Our target is a protein from Corynebacterium, annotated as containing a glycogen debranching enzyme N-terminal domain. The sequence we use may be just one domain of it.

Here is the target: MIWRDNLLIREDDDPPAEGGARLAAVEDGTLRFGATPLRFTSGNPADLRAEGAHGEQFAVRKTSFTVARYAADCNGAAYELNRTGLRPRREIVDAQGNIVALTVARANGDLAVTVPREITLDIVFMTWCLTLIDAPVRRTRY

And here is the starting binder, a 69-residue minibinder with two helices: PSRRELIRRLRKYIDEFREYSRDFREFLDYLEDNPNYDDEEDFYTLMDFFEEFIDFFRQFRELLRELFQ

Here is the predicted structure of the unmutated complex.
């Protein structure tokens, strides 16, 4: 699946609007995954924060001076979002050490997302934050 | 934060800058060994290193500002 512009899309067969089932969207500072909204309360690229409809707190923050290491807290669930090499790619790892997503930032501004198991709200939130962090053309690195 | 803590953070910054420099050299070695300079993803990776370089100077200035009030 891919974050392209403000949309998370499944790229199964590449037909324009319909083959890419819309999994999530970000509009006007609100991320929507299905019927679930998260409203961004901080756009600071070193400390991105959002709030759910019932006060659930989501955050992604930089833990190194480089962009190499980030940590997330998604309503109490902890993750690490760390670069794995020289290119802008990451593994997202949960508190048990399981890889829950892989990301590859592309030159065209897309973020390719691979989810080994089930896509979750946490993964959608974290990978959107990575579109802001890992895409130099989006000017969110500062 | 104490002066001692700010100096500790500056040491961490220097260590990370050294790691960054090593990684950048490694990528330049890759480019030398793979002379397809029109590769869009290689240029994107180079831009990624450049943007990080700019960010290091911004963060250094912030640390110095805190150290000297």
């Amino acid at each position: 699946m891919i974050w392209r512009d403000n949309l998370l899309i499944r790229e199964d067969d590449d037909p324009p609007a319909e083959g890419g089932a819309r999994l999530a969207a970000v509009e006007d500072g609100t991320l929507r995954f299905g019927a679930t909204p998260l409203r961004f309360t901080s756009g600071n690229p070193a400390d991105l924060r959002a709030e759910g409809a019932h006060g659930e707190q989501f955050a992604v923050r930089k833990t190194s001076f480089t962009v190499a290491r980030y940590a997330a807290d998604c309503n109490g669930a902890a993750y690490e979002l760390n670069r794995t090499g020289l290119r802008p790619r990451r593994e997202i790892v949960d508190a048990q050490g399981n890889i829950v997503a892989l990301t590859v930032a592309r030159a065209n501004g897309d973020l390719a997302v691979t989810v080994p198991r089930e896509i979750t709200l946490d993964i959608v939130f974290m990978t959107w934050c990575l579109t802001l962090i890992d895409a130099p053309v989006r000017r969110t690195r500062y | 934060p104490s002066r001692r803590e700010l100096i500790r953070r500056l040491r961490k910054y220097i260590d990370e800058f050294r790691e960054y420099s090593r990684d950048f050299r490694e990528f330049l070695d890759y480019l030398e060994d793979n002379p397809n300079y029109d590769d869009e993803e290689d240029f994107y990776t180079l831009m990624d290193f450049f943007e990080e370089f700019i960010d290091f100077f911004r963060q250094f200035r912030e640390l110095l500002r805190e150290l000297f009030q």

The site is built largely from target loops. One carries S64, F65, T66 and V67, another L86, R87 and P88, and a third A107. Strands add K62, R83, A105 and R106, and a helix adds D134, so greasy side chains sit among positive charges.

Every structure here is a prediction, and every verdict on binding comes from scoring those predicted interfaces, with nothing measured. A script chooses the edits, and each variant is built on and compared with the best design so far, the incumbent.

We begin with D23→E in the binder's first helix. By the model, this variant is far less likely to bind. D23 lies against the target's L86, but with glutamate there the binder cannot be placed reliably, so we have no new contacts to explain why one extra methylene matters.

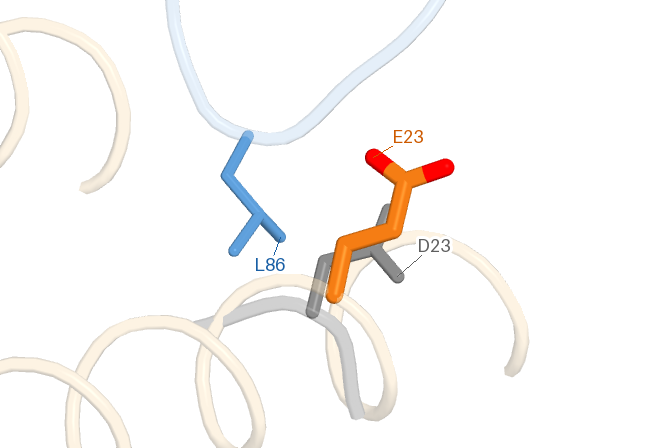
D23→E beside the target's L86, with the old side chain in gray, the new one in orange and target residues in blue. Only one of the repeated predictions is pictured each time, with dashes for its possible hydrogen bonds; the text counts only contacts that most of the models share.

Next come F27→W, T45→Y and E52→N, which together are inferior by the score. W27 makes fuller contact with the target's L86. Y45 leans on target R87 and P88 but gives up threonine's hydrogen bond to R87, and binder Y30 loses its bond to that arginine too. N52 touches target V67 without the glutamate's backbone hydrogen bond. Added bulk may not repay the lost polar contacts, though we cannot separate the edits.

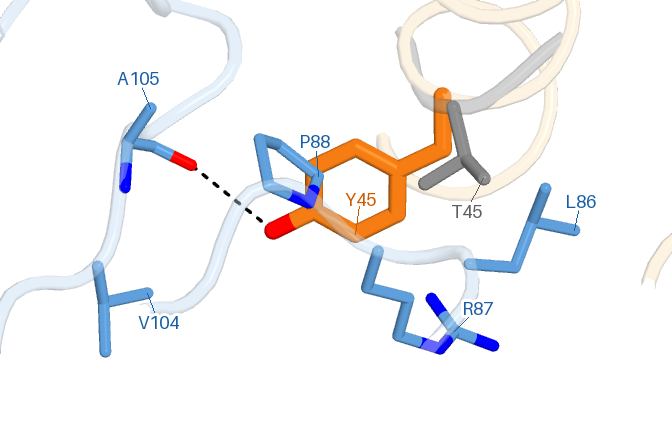
T45→Y among the target's L86, R87, P88, V104 and A105.

With F49→W alone, in the second helix, the binder is less likely to bind, by the model. Tryptophan keeps phenylalanine's contact with target L86 and adds a hydrogen bond to its backbone. Meanwhile, binder T45 loses its bond to target R87, which suggests that the larger ring disturbs the fit along this loop.

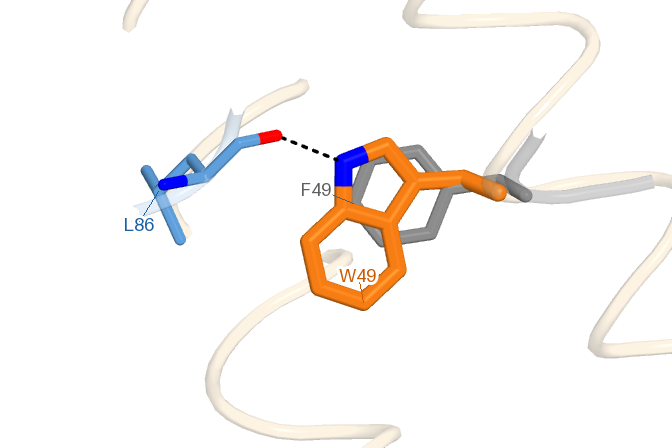
F49→W next to the target's L86.

Now take E40→A, Y44→F and E52→D. This variant is superior by the score and becomes the incumbent, carrying all three edits forward. A40 only grazes target A107, which the glutamate rested against. F44 keeps tyrosine's seat on target P88, A105, R106, A107 and P136, but has no hydroxyl to bond to the D134 backbone, so that bond appears dispensable. D52 holds the same contacts with target T66 and V67 on a shorter side chain. Elsewhere, binder D48 gains contact with P88 and binder F56 with F65. The credit belongs to the set.

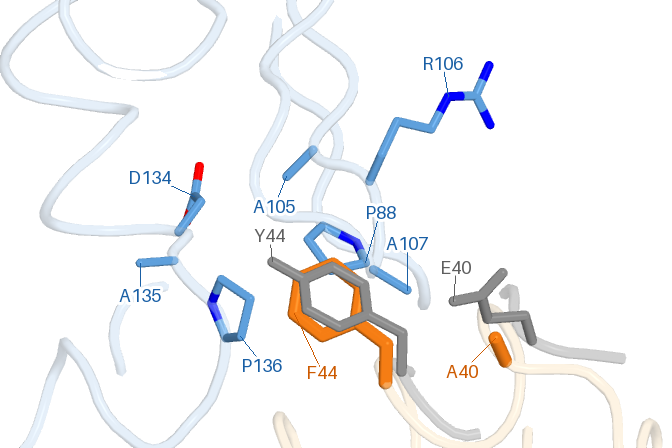
Y44→F and E40→A with the target's P88, A105, R106, A107, D134, A135 and P136.

What about D52→N, D55→N and Q59→N? The combination is inferior by the score. N52 and N59 preserve their predecessors' contacts along the target's F65–V67 stretch, and position 55 goes from no steady partner to brushing target Y142. Binder F56 loses touch with F65, but otherwise the contacts say little about the decline.

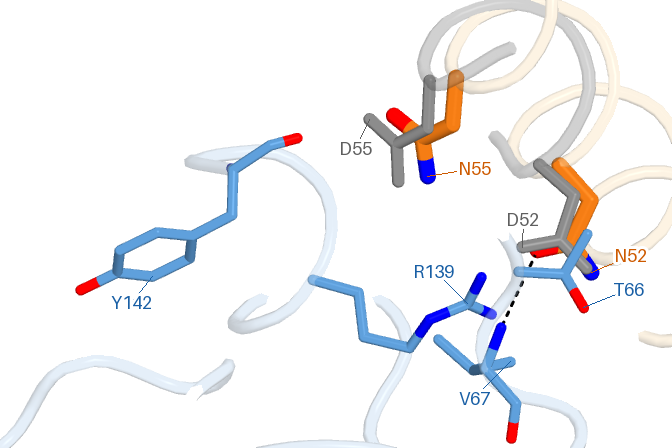
D52→N and D55→N near the target's T66, V67, R139 and Y142.

Back in the first helix, Y13→V leaves the binder less likely to bind, by the model. Valine still touches target F65, and binder D48 and E51 even pick up contacts with target R138. A small, branched side chain probably covers F65 less well than an aromatic ring, and it also favors a helix less.

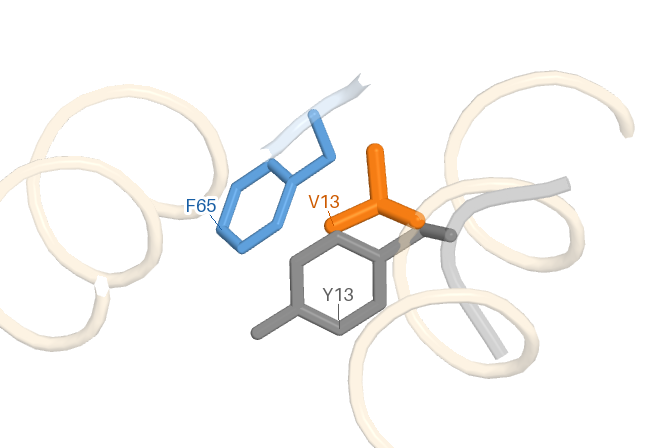
Y13→V against the target's F65.

The next variant combines K12→Q, D15→R and F56→L. The model rates it more likely to bind, so it takes over as incumbent with all three edits. Q12 stays against target F65 while dropping the hydrogen bond that lysine makes to the T63 backbone in the previous incumbent. Position 15 has no steady partner before or after. L56 touches F65 and T66 just as phenylalanine does, and binder E16 regains a bond to the T66 backbone that it had at the start. The helices may settle better around this loop, but no edit is isolated.

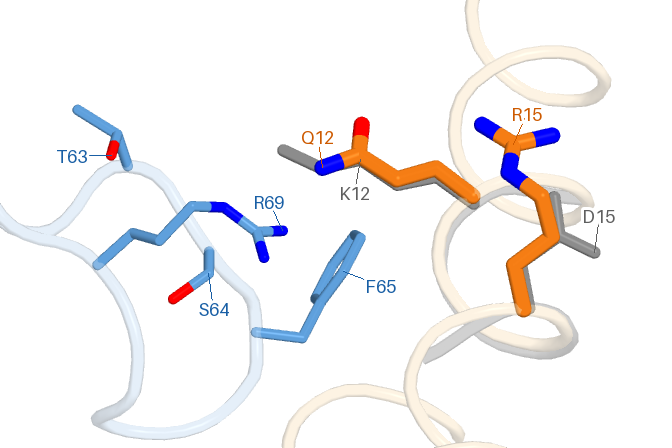
K12→Q and D15→R near the target's T63, S64, F65 and R69.

Putting D23→E together with Y30→E and Q59→N gives a design that is far inferior by the score. E23 reaches target G85 as well as L86, and E30 replaces a hydrogen bond to R87 with a salt bridge. However, N59 loses glutamine's bond to the F65 backbone, binder T45 loses its bond to R87, and binder D48 leaves P88. A new salt bridge is no guarantee of a better predicted interface.

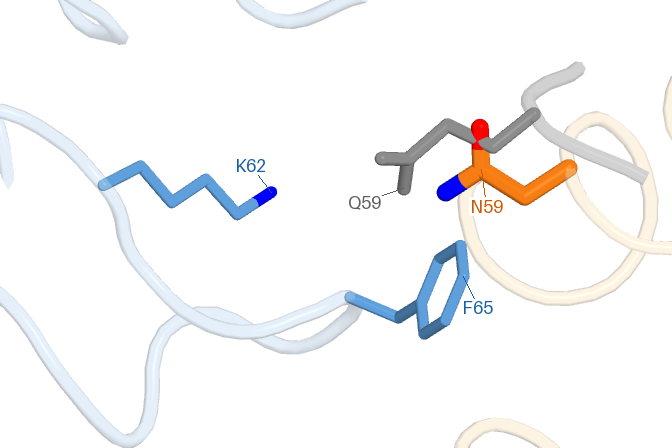
Q59→N beside the target's K62 and F65.

Then we have D52→N by itself. It is superior by the score, and N52 joins the incumbent. The aspartate touches target T66 and V67 and bonds to the V67 backbone. The neutral amide keeps only the contact with V67, while binder Y20 now rests on T66. Perhaps removing a charge helps this spot fit against uncharged residues. The same edit appeared with D55→N and Q59→N, so those companions, or the older background, probably account for that loss.

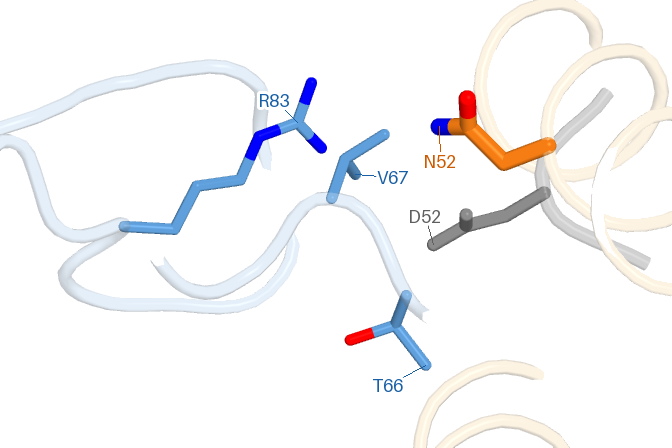
D52→N with the target's T66, V67 and R83.

We return to Y13→V on this incumbent, where it is far less likely to bind, by the model. Valine again touches target F65. Binder R9, E16 and E19 gain contacts, but binder D23 leaves L86, D48 leaves P88, and D55 loses its salt bridge to target K62. With losses on two backgrounds, we can infer that the tyrosine helps seat the whole binder.

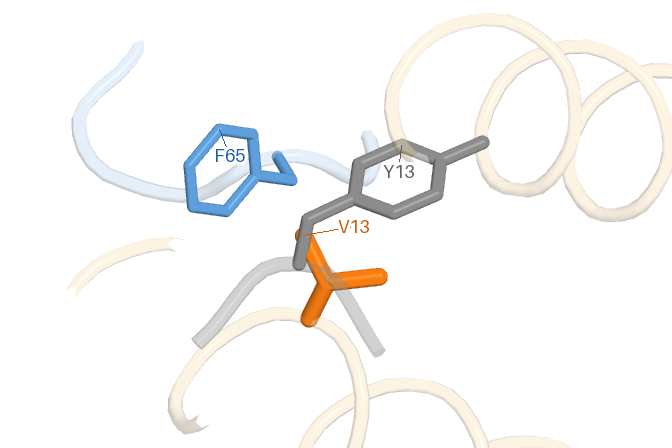
Y13→V and the target's F65.

L63→I, near the end of the second helix, is inferior by the score. Leucine lies against target F65, whereas isoleucine hardly reaches it, and binder L56 loses F65 as well. New polar contacts from binder E19 and N52 do not make up the difference. These two side chains are isomers, so the position of the branch seems to matter.

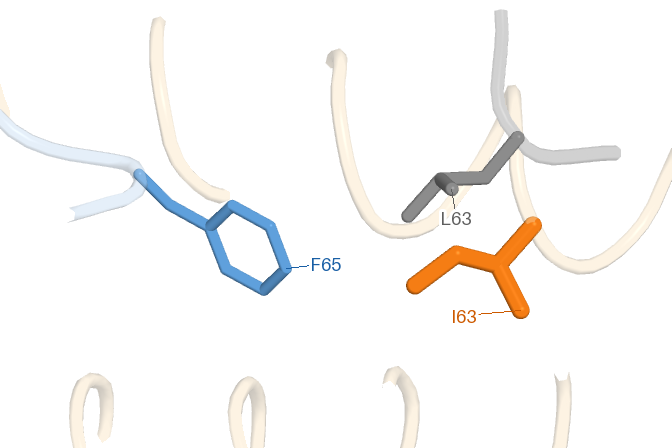
L63→I beside the target's F65.

Consider D48→I, N52→D and Q59→N. By the model, the result is much less likely to bind. I48 gives up a salt bridge to target R83 and contact with P88, and only skims R83 and R139. D52 picks up a bridge to R83, and N59 keeps its backbone bond to F65, but binder D55 loses K62. Moving the acid along the helix may be a poor substitute for having it at 48.

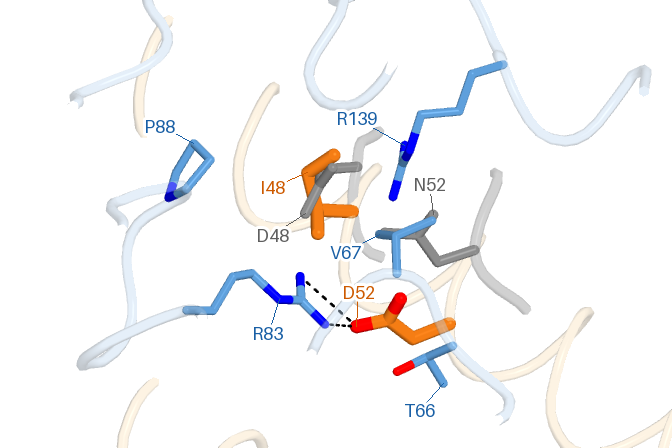
N52→D and D48→I among the target's T66, V67, R83, P88 and R139.

Here is D23→E alone once more. This time the variant is about level by the score, and the incumbent stays. Glutamate lies against target L86 just as aspartate does. The large penalty on the starting design therefore seems to depend on the background, and the extra length brings no predicted benefit in either case.

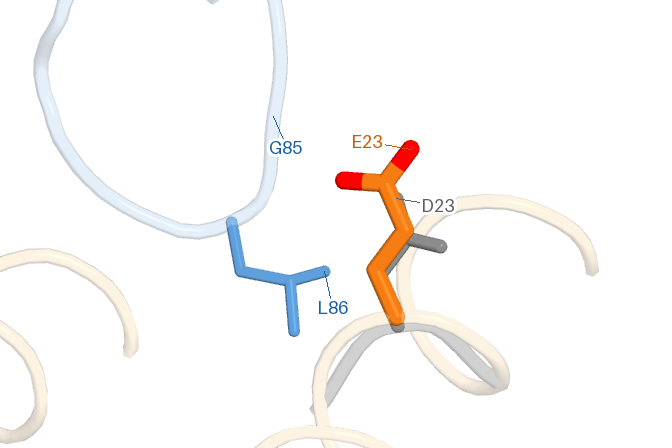
D23→E next to the target's G85 and L86.

With Y13→L, D48→R and Q59→N, the design is far inferior by the score. L13 still touches target F65, but N59 loses its backbone bond there. R48 abandons R83 and P88 for target P136 and a hydrogen bond to the I133 backbone, which puts its positive charge close to target R139. Binder T45 also loses its bond to R87. Trading a salt bridge for repulsion is a plausible cost, though the other edits may contribute.

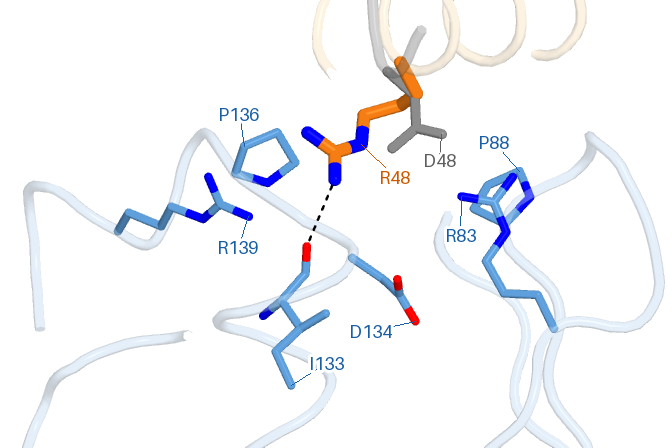
D48→R with the target's R83, P88, I133, D134, P136 and R139.

Next, Y20→L, D23→E and N52→D make a variant that the model finds far less likely to bind. L20 scarcely meets target T66, and E23 scarcely meets L86, where their predecessors sit firmly. Binder F27 also leaves L86, and D55 loses K62. D52 bonds to the V67 backbone and forms salt bridges with target R138 and R141, yet these apparently cannot offset the first helix's looser fit.

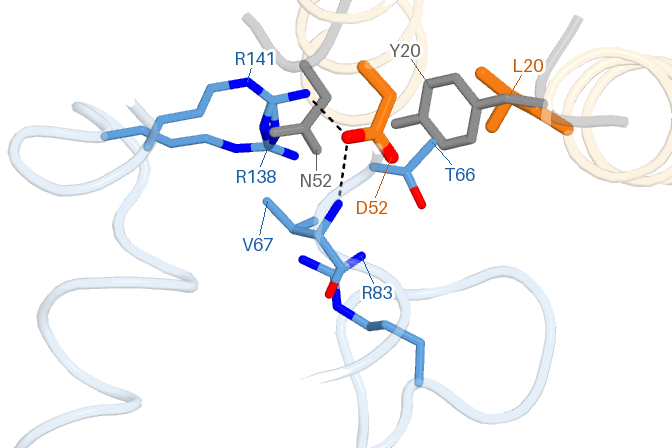
N52→D and Y20→L near the target's T66, V67, R83, R138 and R141.

The single edit M47→S is inferior by the score. Neither side chain has a steady contact with the target, so the effect is presumably indirect. Binder T45 gains contact with target L86 but loses its bond to R87, and binder D48 leaves P88. Serine favors helices less than methionine does and may unsettle these neighbors.

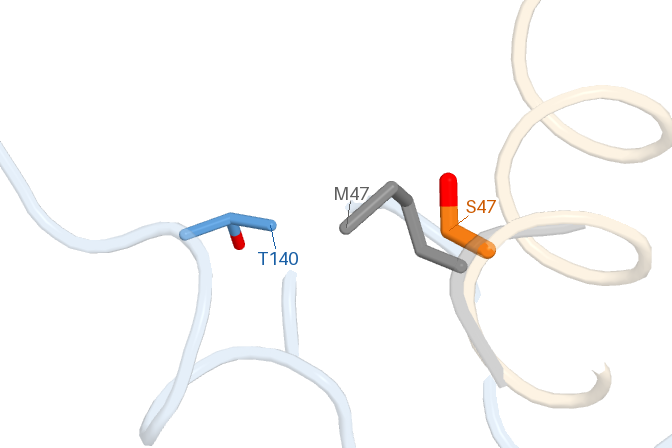
M47→S with the target's T140.

Now E16→Q, F27→H and E41→A. This variant is much less likely to bind, by the model. In the incumbent, E16 bonds to the backbone of target F65 and T66, F27 rests on L86 and R87, and E41 bonds to the A107 backbone. All three loops are affected at once, and the prediction yields no trustworthy arrangement, so we cannot tell which edit matters most.

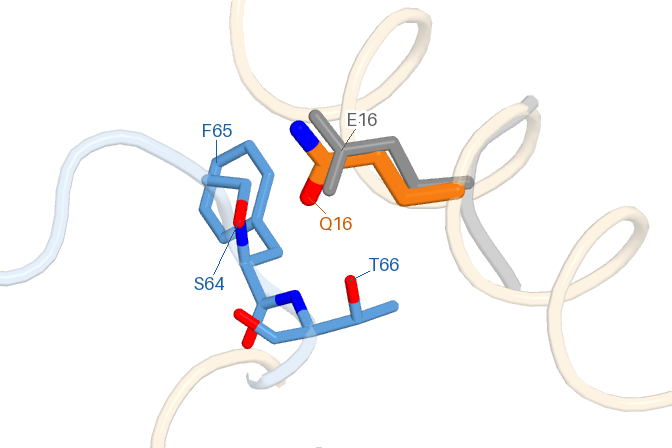
E16→Q by the target's S64, F65 and T66, with the variant laid onto the earlier design's pose.

For D23→W, F44→A and N52→D, the result is far inferior by the score. The binder shifts, with W23 spreading over target A68 and R83 through L86. A44 keeps only A107 from the ring's broad seat, and D52 hardly touches V67. Binder T45 loses its bond to R87, and D48 loses both R83 and P88. Adding bulk in one place and removing it in another may tip the helices away from these partners.

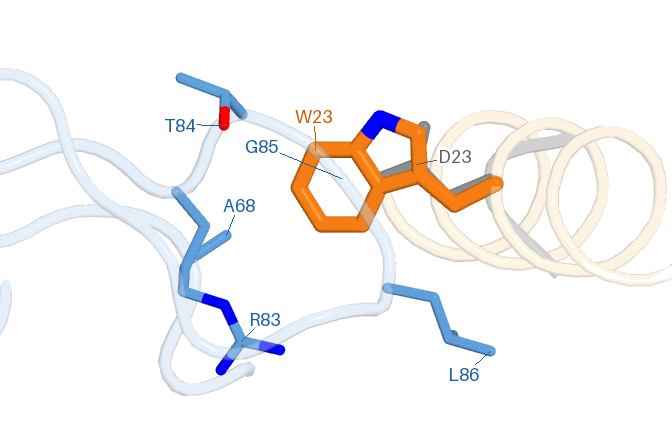
D23→W with the target's A68, R83, T84, G85 and L86, and the old binder laid onto the new pose.

Take E16→P, E51→D and L56→Y. The model judges this variant far less likely to bind. E16 and L56 both meet the target's F65 and T66 in the incumbent, while E51 has no steady partner. No reliable placement emerges for the variant. Proline is a natural suspect, since it disrupts helices and cannot make the glutamate's side-chain hydrogen bonds, but it is not tested alone.

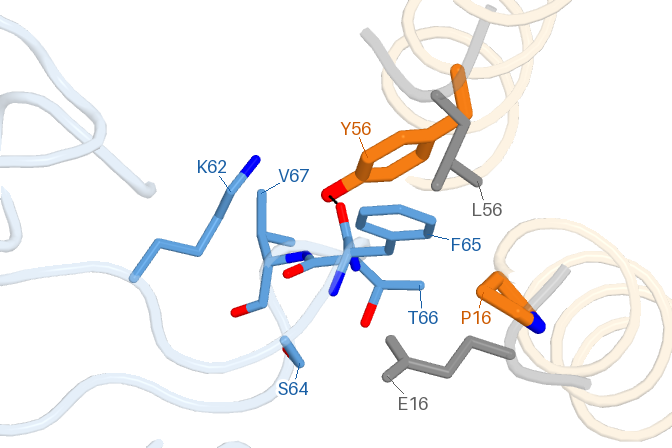
E16→P and L56→Y near the target's K62, S64, F65, T66 and V67.

The best design overall is thus the incumbent produced by D52→N alone. Relative to the start, it carries K12→Q, D15→R, E40→A, Y44→F, E52→N and F56→L. It is far superior by the score, and its interface is predicted with confidence.

Its sequence is: PSRRELIRRLRQYIREFREYSRDFREFLDYLEDNPNYDDAEDFFTLMDFFENFIDLFRQFRELLRELFQ

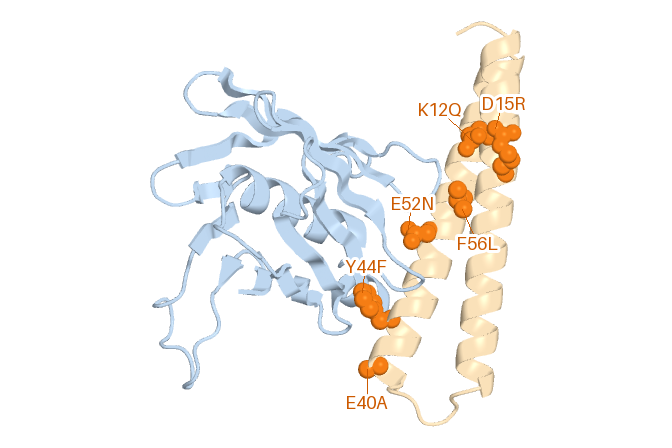
The final complex, with the target in pale blue, the binder in pale orange and side chains that differ from the start as orange spheres.

So what does this target want? The predictions favor surrounding its F65 with binder Q12, Y13, E16, L56, Q59 and L63. The evidence is clearest for an aromatic ring at 13 and leucine at 63, where single edits cost ground. E16 and Q59 supply hydrogen bonds to the loop's backbone, although neither is edited alone. Beside them, Y20 rests on target T66, and a neutral asparagine at 52 is preferred to aspartate against V67.

At the target's L86 and R87, the favored design places binder D23, E26 and F27, with T45 hydrogen bonding to the arginine. Binder F44 spreads a ring across target P88 and A105 through A107, and E41 bonds to the A107 backbone. Acids at binder positions 42, 48 and 55 pair with target R87, R83 and K62, respectively.

The predictions argue against valine at 13, isoleucine at 63, tryptophan at 49 and serine at 47. More tentatively, because these edits come in groups, they discourage removing the acid at 48, shrinking 20 or 44, shortening 59 and putting proline at 16. Above all, they favor keeping the fit across the target's loops, since extra salt bridges repeatedly fail to rescue variants that loosen it.